# Substitutions in a minibinder against a bacterial Mrr restriction system protein

Target, the Mrr restriction system protein: MDKKASTTNGSPSDPESDDSPEEASTWRENLHHILTEKIGPEAFERLTQRMLRELGFIQVEVTGRTGDGGIDGKGIARISGLISFHIVFQCKRYKGSVGVPEIRDFRGASVGRADRGMFITTGSFTKAAIEEAKRDGATPIELIDGEELADKLKELSLGIKTESVEKVTVEPEWFLNL

Starting minibinder, 70 residues: SEREAIMKRIRFLFSLVFRLAFKVGDDDLSGVFLFRDDDGNVHEIPRSQRREAYEAARREMEALARELNQ

Predicted structure:
Amino acid sequence: MDKKASTTNGSPSDPESDDSPEEASTWRENLHHILTEKIGPEAFERLTQRMLRELGFIQVEVTGRTGDGGIDGKGIARISGLISFHIVFQCKRYKGSVGVPEIRDFRGASVGRADRGMFITTGSFTKAAIEEAKRDGATPIELIDGEELADKLKELSLGIKTESVEKVTVEPEWFLNL
Amino acid sequence: SEREAIMKRIRFLFSLVFRLAFKVGDDDLSGVFLFRDDDGNVHEIPRSQRREAYEAARREMEALARELNQ
Repeated sequence: MDKKASTTNGSPSDPESDDSPEEASTWRENLHHILTEKIGPEAFERLTQRMLRELGFIQVEVTGRTGDGGIDGKGIARISGLISFHIVFQCKRYKGSVGVPEIRDFRGASVGRADRGMFITTGSFTKAAIEEAKRDGATPIELIDGEELADKLKELSLGIKTESVEKVTVEPEWFLNL
Repeated sequence: SEREAIMKRIRFLFSLVFRLAFKVGDDDLSGVFLFRDDDGNVHEIPRSQRREAYEAARREMEALARELNQ
């Protein structure tokens, strides 16, 4: 019954993963390179606008560069058509870390203009910046770093396409035990 | 007042939904998200339950909004 048909084509070392692990790591690096080196700040603001619209925010507007003192845009979350929460956002294309001064400036600019703030970067936030964003008694600021931004763009299929590939293997023992 | 308590709950739920909307992704690690509310209280949300928590928070927030409109 055990014929050993020599169908050992399914070796674990087969290079089916040649294009997966490296491509997964590379896609994040490629995205980061595009966001920081290939597009400008205004394009990054429009990307953020599109992302917020895909998340269901309405009236999402980029407010322009010079007149708003540290706010890049605004939007509205409407709950059951009855209650509105106003948000403001700022986008920074950084390769490094956003610090406390940037968070404090954004908070200052958002006072009286929104129910929540959002600060989005291609980079990271220092520990102190994260603590400032969560500071008790102040308007909450949601921080989205480059890794979270990449994950969200992938989830929303915004500039990132994922596909499933079919891997077919034959179970020779099933046939040999007939 | 009761109305003020309902609005405070809605604001809490909105902050939670807002946080979870951006933290919801594929997550290979067990663990928790820590969420600090406006009063400084810390809440733990298991990573395995974040989608369920997001949807539950949205449903409750929408129900409370309808209650206020009565």

The site centres on target strands bearing Ile79, Phe85, Ile87, Met118 and Ile144, a nonpolar surface bordered by charged residues such as Arg116, Glu142 and Glu148. The binder covers it with its first helix and the following loop, while its second helix reaches target Ile79, Leu82 and Ile83. All structures and binding outcomes here come from computation, not from experiment.

## Met61Ile

Binder Met61, in the second helix, rests against target Ile79. With isoleucine there, the candidate is expected to be a weaker binder than the starting design. It cannot be placed reliably on the target; the shorter, branched side chain may lack methionine's reach.

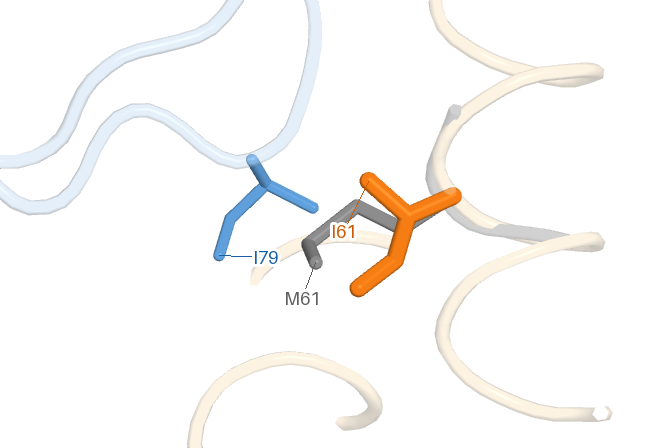
Met61Ile beside target Ile79, with the old side chain in gray, the new one in orange and the target in blue. Here and below, any dashes link polar atoms that lie close in one sampled model; only those that persist from model to model count as bonds in the text.

## Arg11Gln

Glutamine replaces binder Arg11, which lies against target Phe85 from the first helix. A weaker binder is expected. The new contacts are uncertain, but glutamine may offer the ring less nonpolar surface than arginine's long stem does.

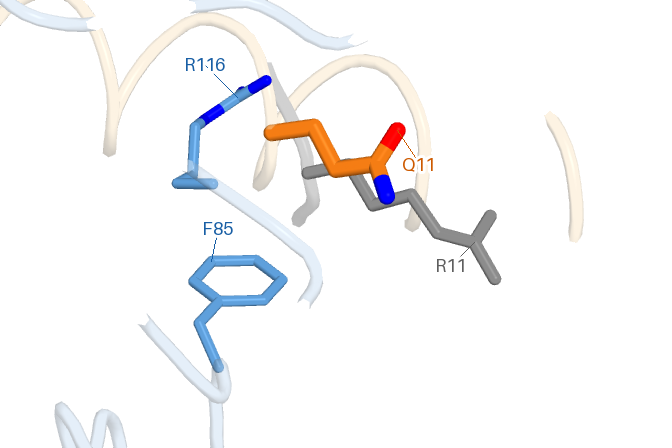
Arg11Gln with target Phe85 and Arg116.

## Ile10Trp

The neighbouring binder residue, Ile10, also touches target Phe85. Changing it to tryptophan is expected to give a weaker binder. No dependable arrangement of the complex emerges, possibly because the bulky indole does not fit here.

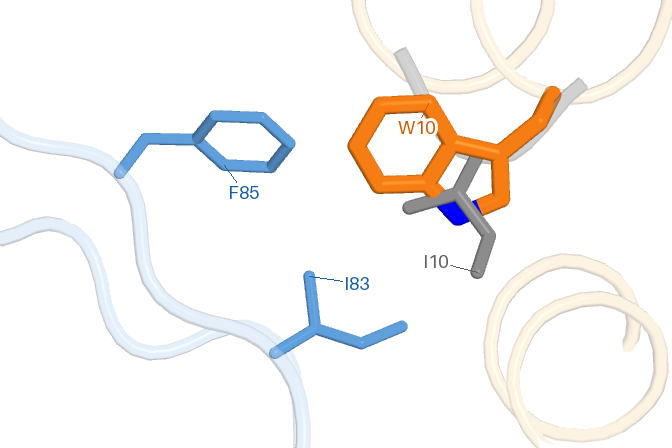
Ile10Trp with target Ile83 and Phe85.

## Phe22Gly

Binder Phe22, in the loop after the first helix, nestles among target Met51, Leu55, Met118 and Ile144. The glycine candidate is expected to be a weaker binder. Its placement is unresolved, but removing the ring probably leaves this hydrophobic patch uncovered and loosens the loop.

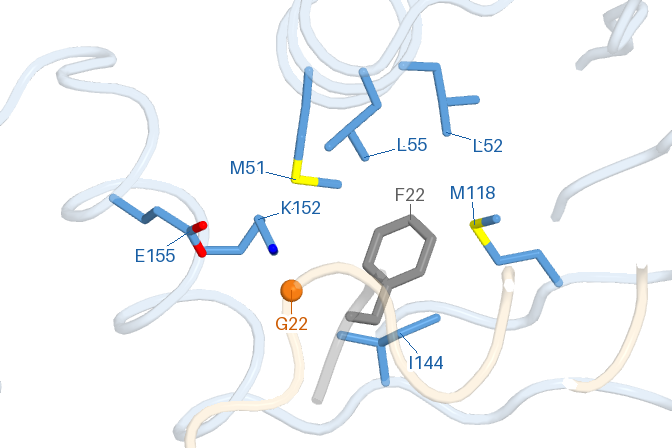
Phe22Gly laid onto the earlier design's pose, with target residues including Met51, Leu55, Met118 and Ile144.

## Phe18Tyr

This substitution adds a hydroxyl to binder Phe18, a first-helix residue surrounded by target Phe57, Ile87, Arg116, Met118 and Glu142. The result is expected to be a weaker binder, so the starting design remains the running best. The modelled complex is unreliable; burying a polar group in largely nonpolar surroundings is a plausible cost.

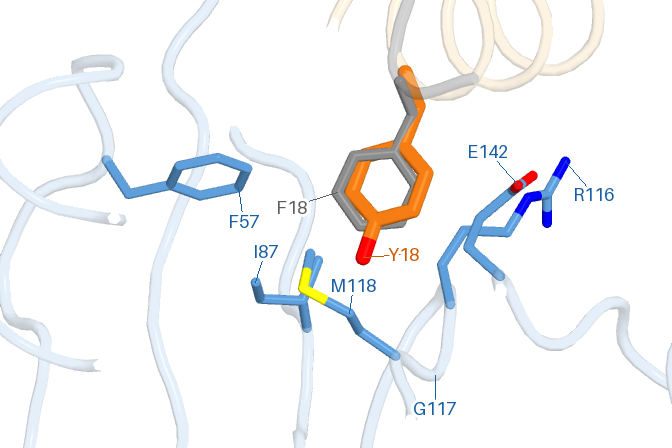
Phe18Tyr with target Phe57, Ile87, Arg116, Gly117, Met118 and Glu142.

## Asn69Glu

Near the end of the second helix, binder Asn69 touches target Leu82. With glutamate, the candidate is expected to be a stronger binder and becomes the running best. Glu69 keeps that contact and hydrogen-bonds to target Ser80 and the backbone of Gly81 and Leu82, while binder Ile10 and Leu68 gain contact with target Ile83. The longer side chain and its carboxylate probably anchor the helix end to this target loop.

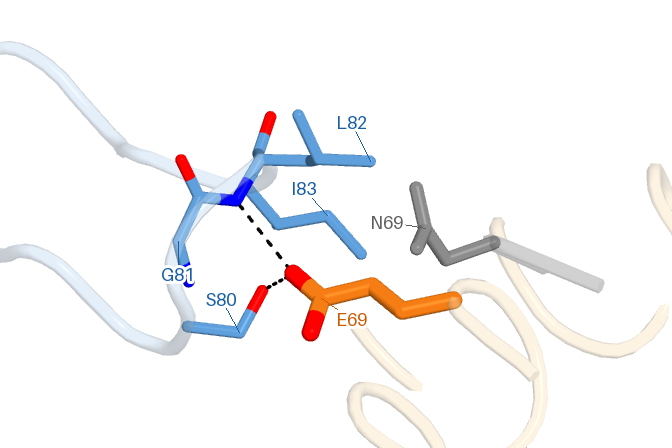
Asn69Glu with target Ser80, Gly81, Leu82 and Ile83.

## Arg19Ala

Binder Arg19, in the first helix, forms a salt bridge with target Glu142 and also sits near the positive target Lys134. Alanine here is expected to make a much stronger binder, and it joins Glu69 in the running best. Ala19 only grazes Glu142, and binder Arg51 gains a salt bridge with target Glu155. Relief from repulsion or crowding may outweigh the lost ion pair.

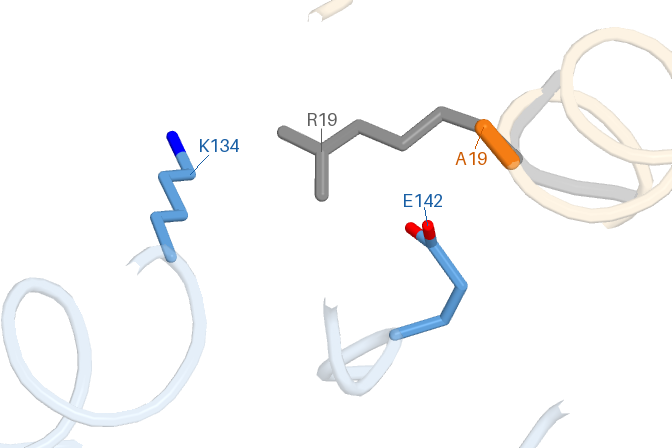
Arg19Ala with target Lys134 and Glu142.

## Arg11Leu

Binder Arg11, still against target Phe85, now becomes leucine. The candidate is expected to bind about as well as the running best, which stays unchanged. Leu11 preserves the contact, and binder Met7 also reaches Phe85. Together with the glutamine result, this suggests that nonpolar surface matters more than charge at position 11.

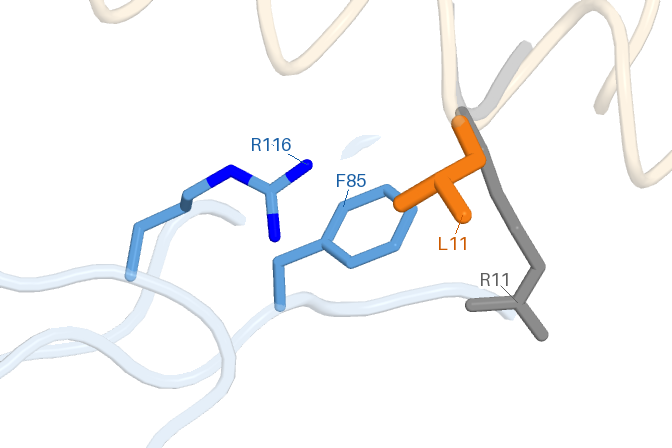
Arg11Leu with target Phe85 and Arg116.

## Phe14Ile

From the first helix, binder Phe14 meets target Ala77, Phe85 and Arg116. Isoleucine leaves expected binding about the same and is not carried forward. The binder shifts, placing Ile14 against target Ile79 and Phe85. Binder Ile10 and Arg11 leave Phe85 and binder Ser15 loses its hydrogen bond to Arg116, but binder Met7, Ile10 and Phe18 reach target Leu82, Ile79 and Phe85, respectively. These gains and losses may cancel.

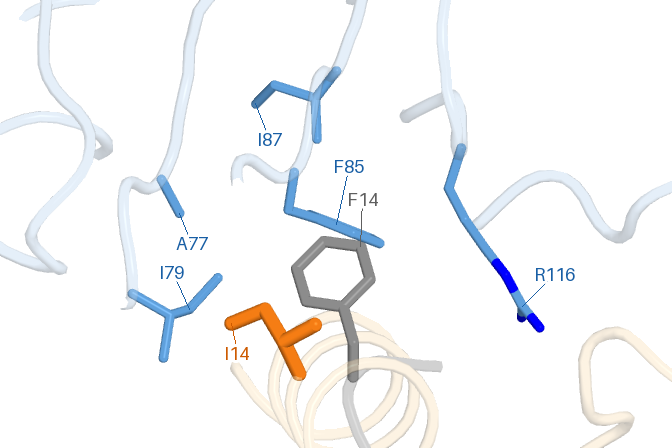
Phe14Ile with target Ala77, Ile79, Phe85, Ile87 and Arg116.

## Asp28Pro

Proline replaces binder Asp28, a loop residue with no persistent target contact. This candidate is expected to be a much weaker binder. Pro28 makes no lasting contact either, but the binder moves: its Phe18 loses target Phe57, Ile87 and Arg116 and meets Ile144, while its Arg11 and Phe14 find new contacts. Proline's restricted backbone may reshape the loop and unseat Phe18 from a distance.

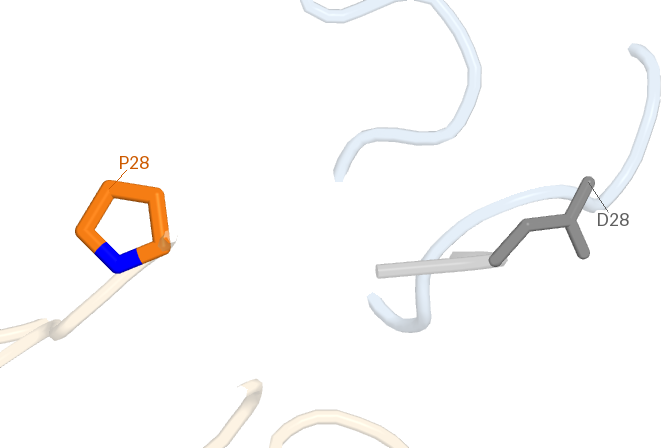
Asp28Pro, with the old binder laid onto the new pose and no target residue near enough to draw.

## Ser15Phe

Binder Ser15, in the first helix, hydrogen-bonds to target Arg116. Phenylalanine in its place is expected to yield a much weaker binder. The ring lies against target Asp115 and Arg116 without that bond, and binder Phe18 loses touch with target Gly117. A small polar side chain seems better suited to this charged edge.

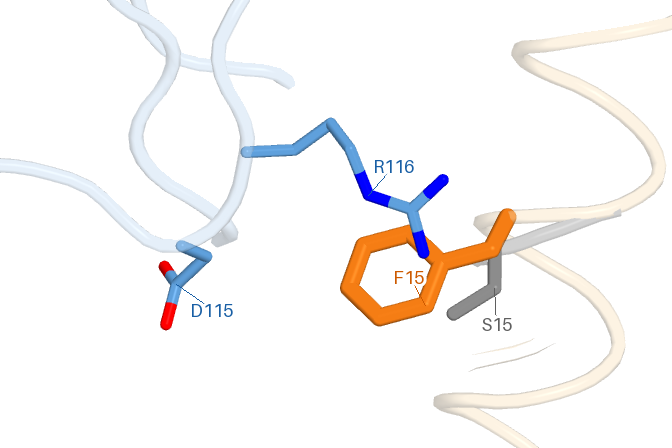
Ser15Phe with target Asp115 and Arg116.

## Phe14Pro

Here proline replaces binder Phe14 and the ring that contacts target Ala77, Phe85 and Arg116. A much weaker binder is expected, and no trustworthy placement is found. Because isoleucine is tolerated, the likelier cause is proline's disruption of the helix rather than loss of the ring alone.

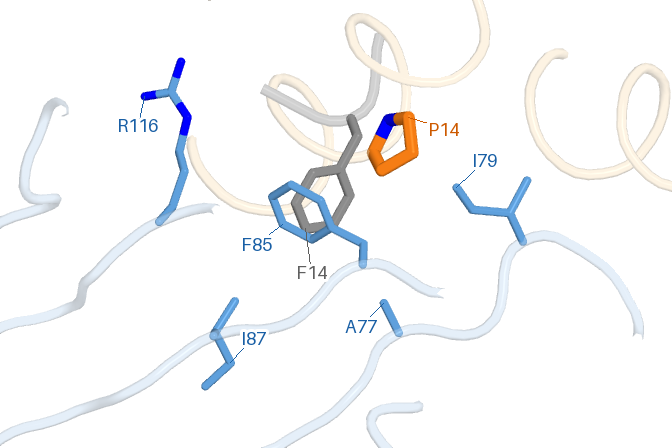
Phe14Pro with target Ala77, Ile79, Phe85, Ile87 and Arg116.

## Arg36Glu

Binder Arg36, in the first strand, forms a salt bridge with target Asp136. The glutamate candidate is expected to be a comparable binder, and the running best keeps arginine. Glu36 puts a negative charge near Asp136, so the contacts do not explain the neutral outcome.

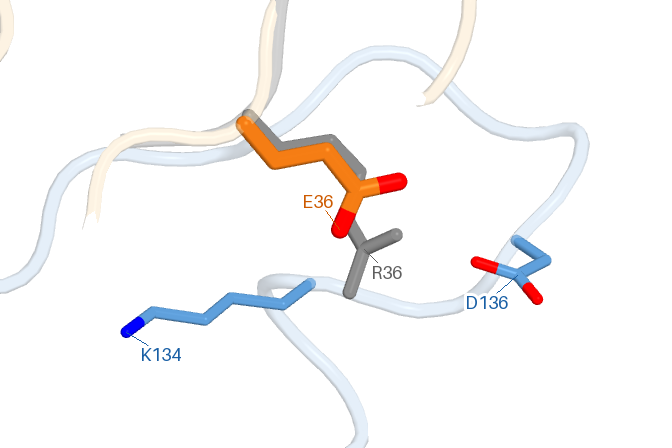
Arg36Glu with target Lys134 and Asp136.

## Phe14Trp

Binder Phe14, against target Ala77, Phe85 and Arg116, is changed to tryptophan. Expected to be a stronger binder, this candidate becomes the running best. Trp14 retains those partners and adds target Ile87 and Asp115, so the larger ring probably covers the surface more fully. Elsewhere, binder Ile10 reaches target Ile79, binder Phe22 loses target Leu52, and binder Glu69 settles against target Ser80 while giving up its bond to the Leu82 backbone.

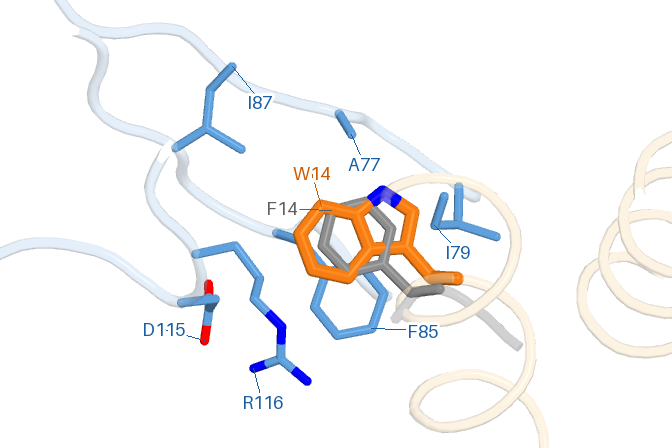
Phe14Trp with target Ala77, Ile79, Phe85, Ile87, Asp115 and Arg116.

## Phe18Tyr alongside Trp14, Ala19 and Glu69

In the running best, binder Phe18 contacts target Phe57, Ile87, Arg116, Gly117, Met118 and Glu142. Tyrosine in this setting is expected to make a much weaker binder. Tyr18 keeps most of these neighbours and hydrogen-bonds to the Gly117 backbone, and binder Lys23 gains a salt bridge with Glu142. The new bonds apparently fail to repay the cost of burying the hydroxyl, consistent with the earlier tyrosine candidate.

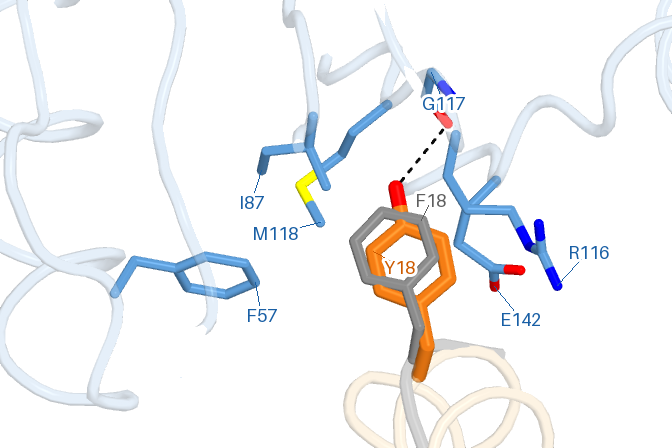
Phe18Tyr among target Phe57, Ile87, Arg116, Gly117, Met118 and Glu142.

## Phe14Trp, Arg19Ala and Asn69Glu together

The best design overall carries these three substitutions. It is expected to be a much stronger binder than the starting design, and its interface is modelled with confidence.

Final sequence: SEREAIMKRIRFLWSLVFALAFKVGDDDLSGVFLFRDDDGNVHEIPRSQRREAYEAARREMEALARELEQ

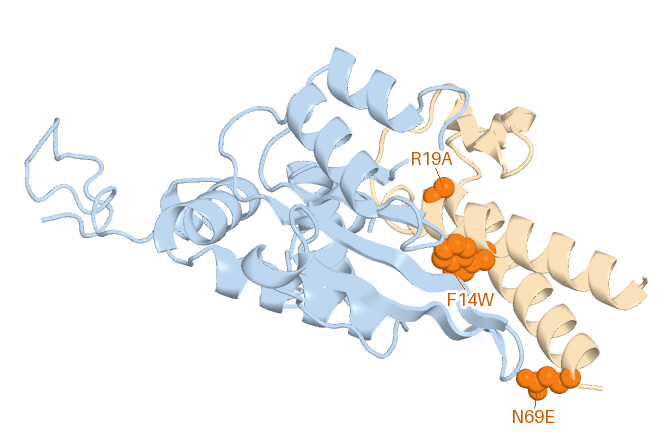
The whole final complex, with the target in pale blue, the binder in pale orange and the side chains that differ from the start as orange spheres.

## What the predictions favor

The predictions favor a hydrophobic binder face built around positions 14, 18 and 22. Tryptophan does best among the residues tried at 14, beside target Phe85 and Ile87. Phenylalanine suits both 18, near target Phe57 and Met118, and 22, near target Met51 and Ile144. Binder Ile10, Met61 and a side chain with ample nonpolar surface at 11 extend this face over target Ile79 and Phe85.

At the rim, they favor serine at binder position 15 to bond with target Arg116, a small uncharged alanine at 19 near target Lys134 and Glu142, and glutamate at 69 to bond with target Ser80 and Gly81. Either charge is tolerated at binder position 36.

They disfavor a hydroxyl on the binder's ring at 18, large aromatics at 10 or 15, glutamine at 11, glycine at 22 and isoleucine at 61. Proline is also disfavored, both in the helix at 14 and in the loop at 28, even though the latter position has no steady contact with the target.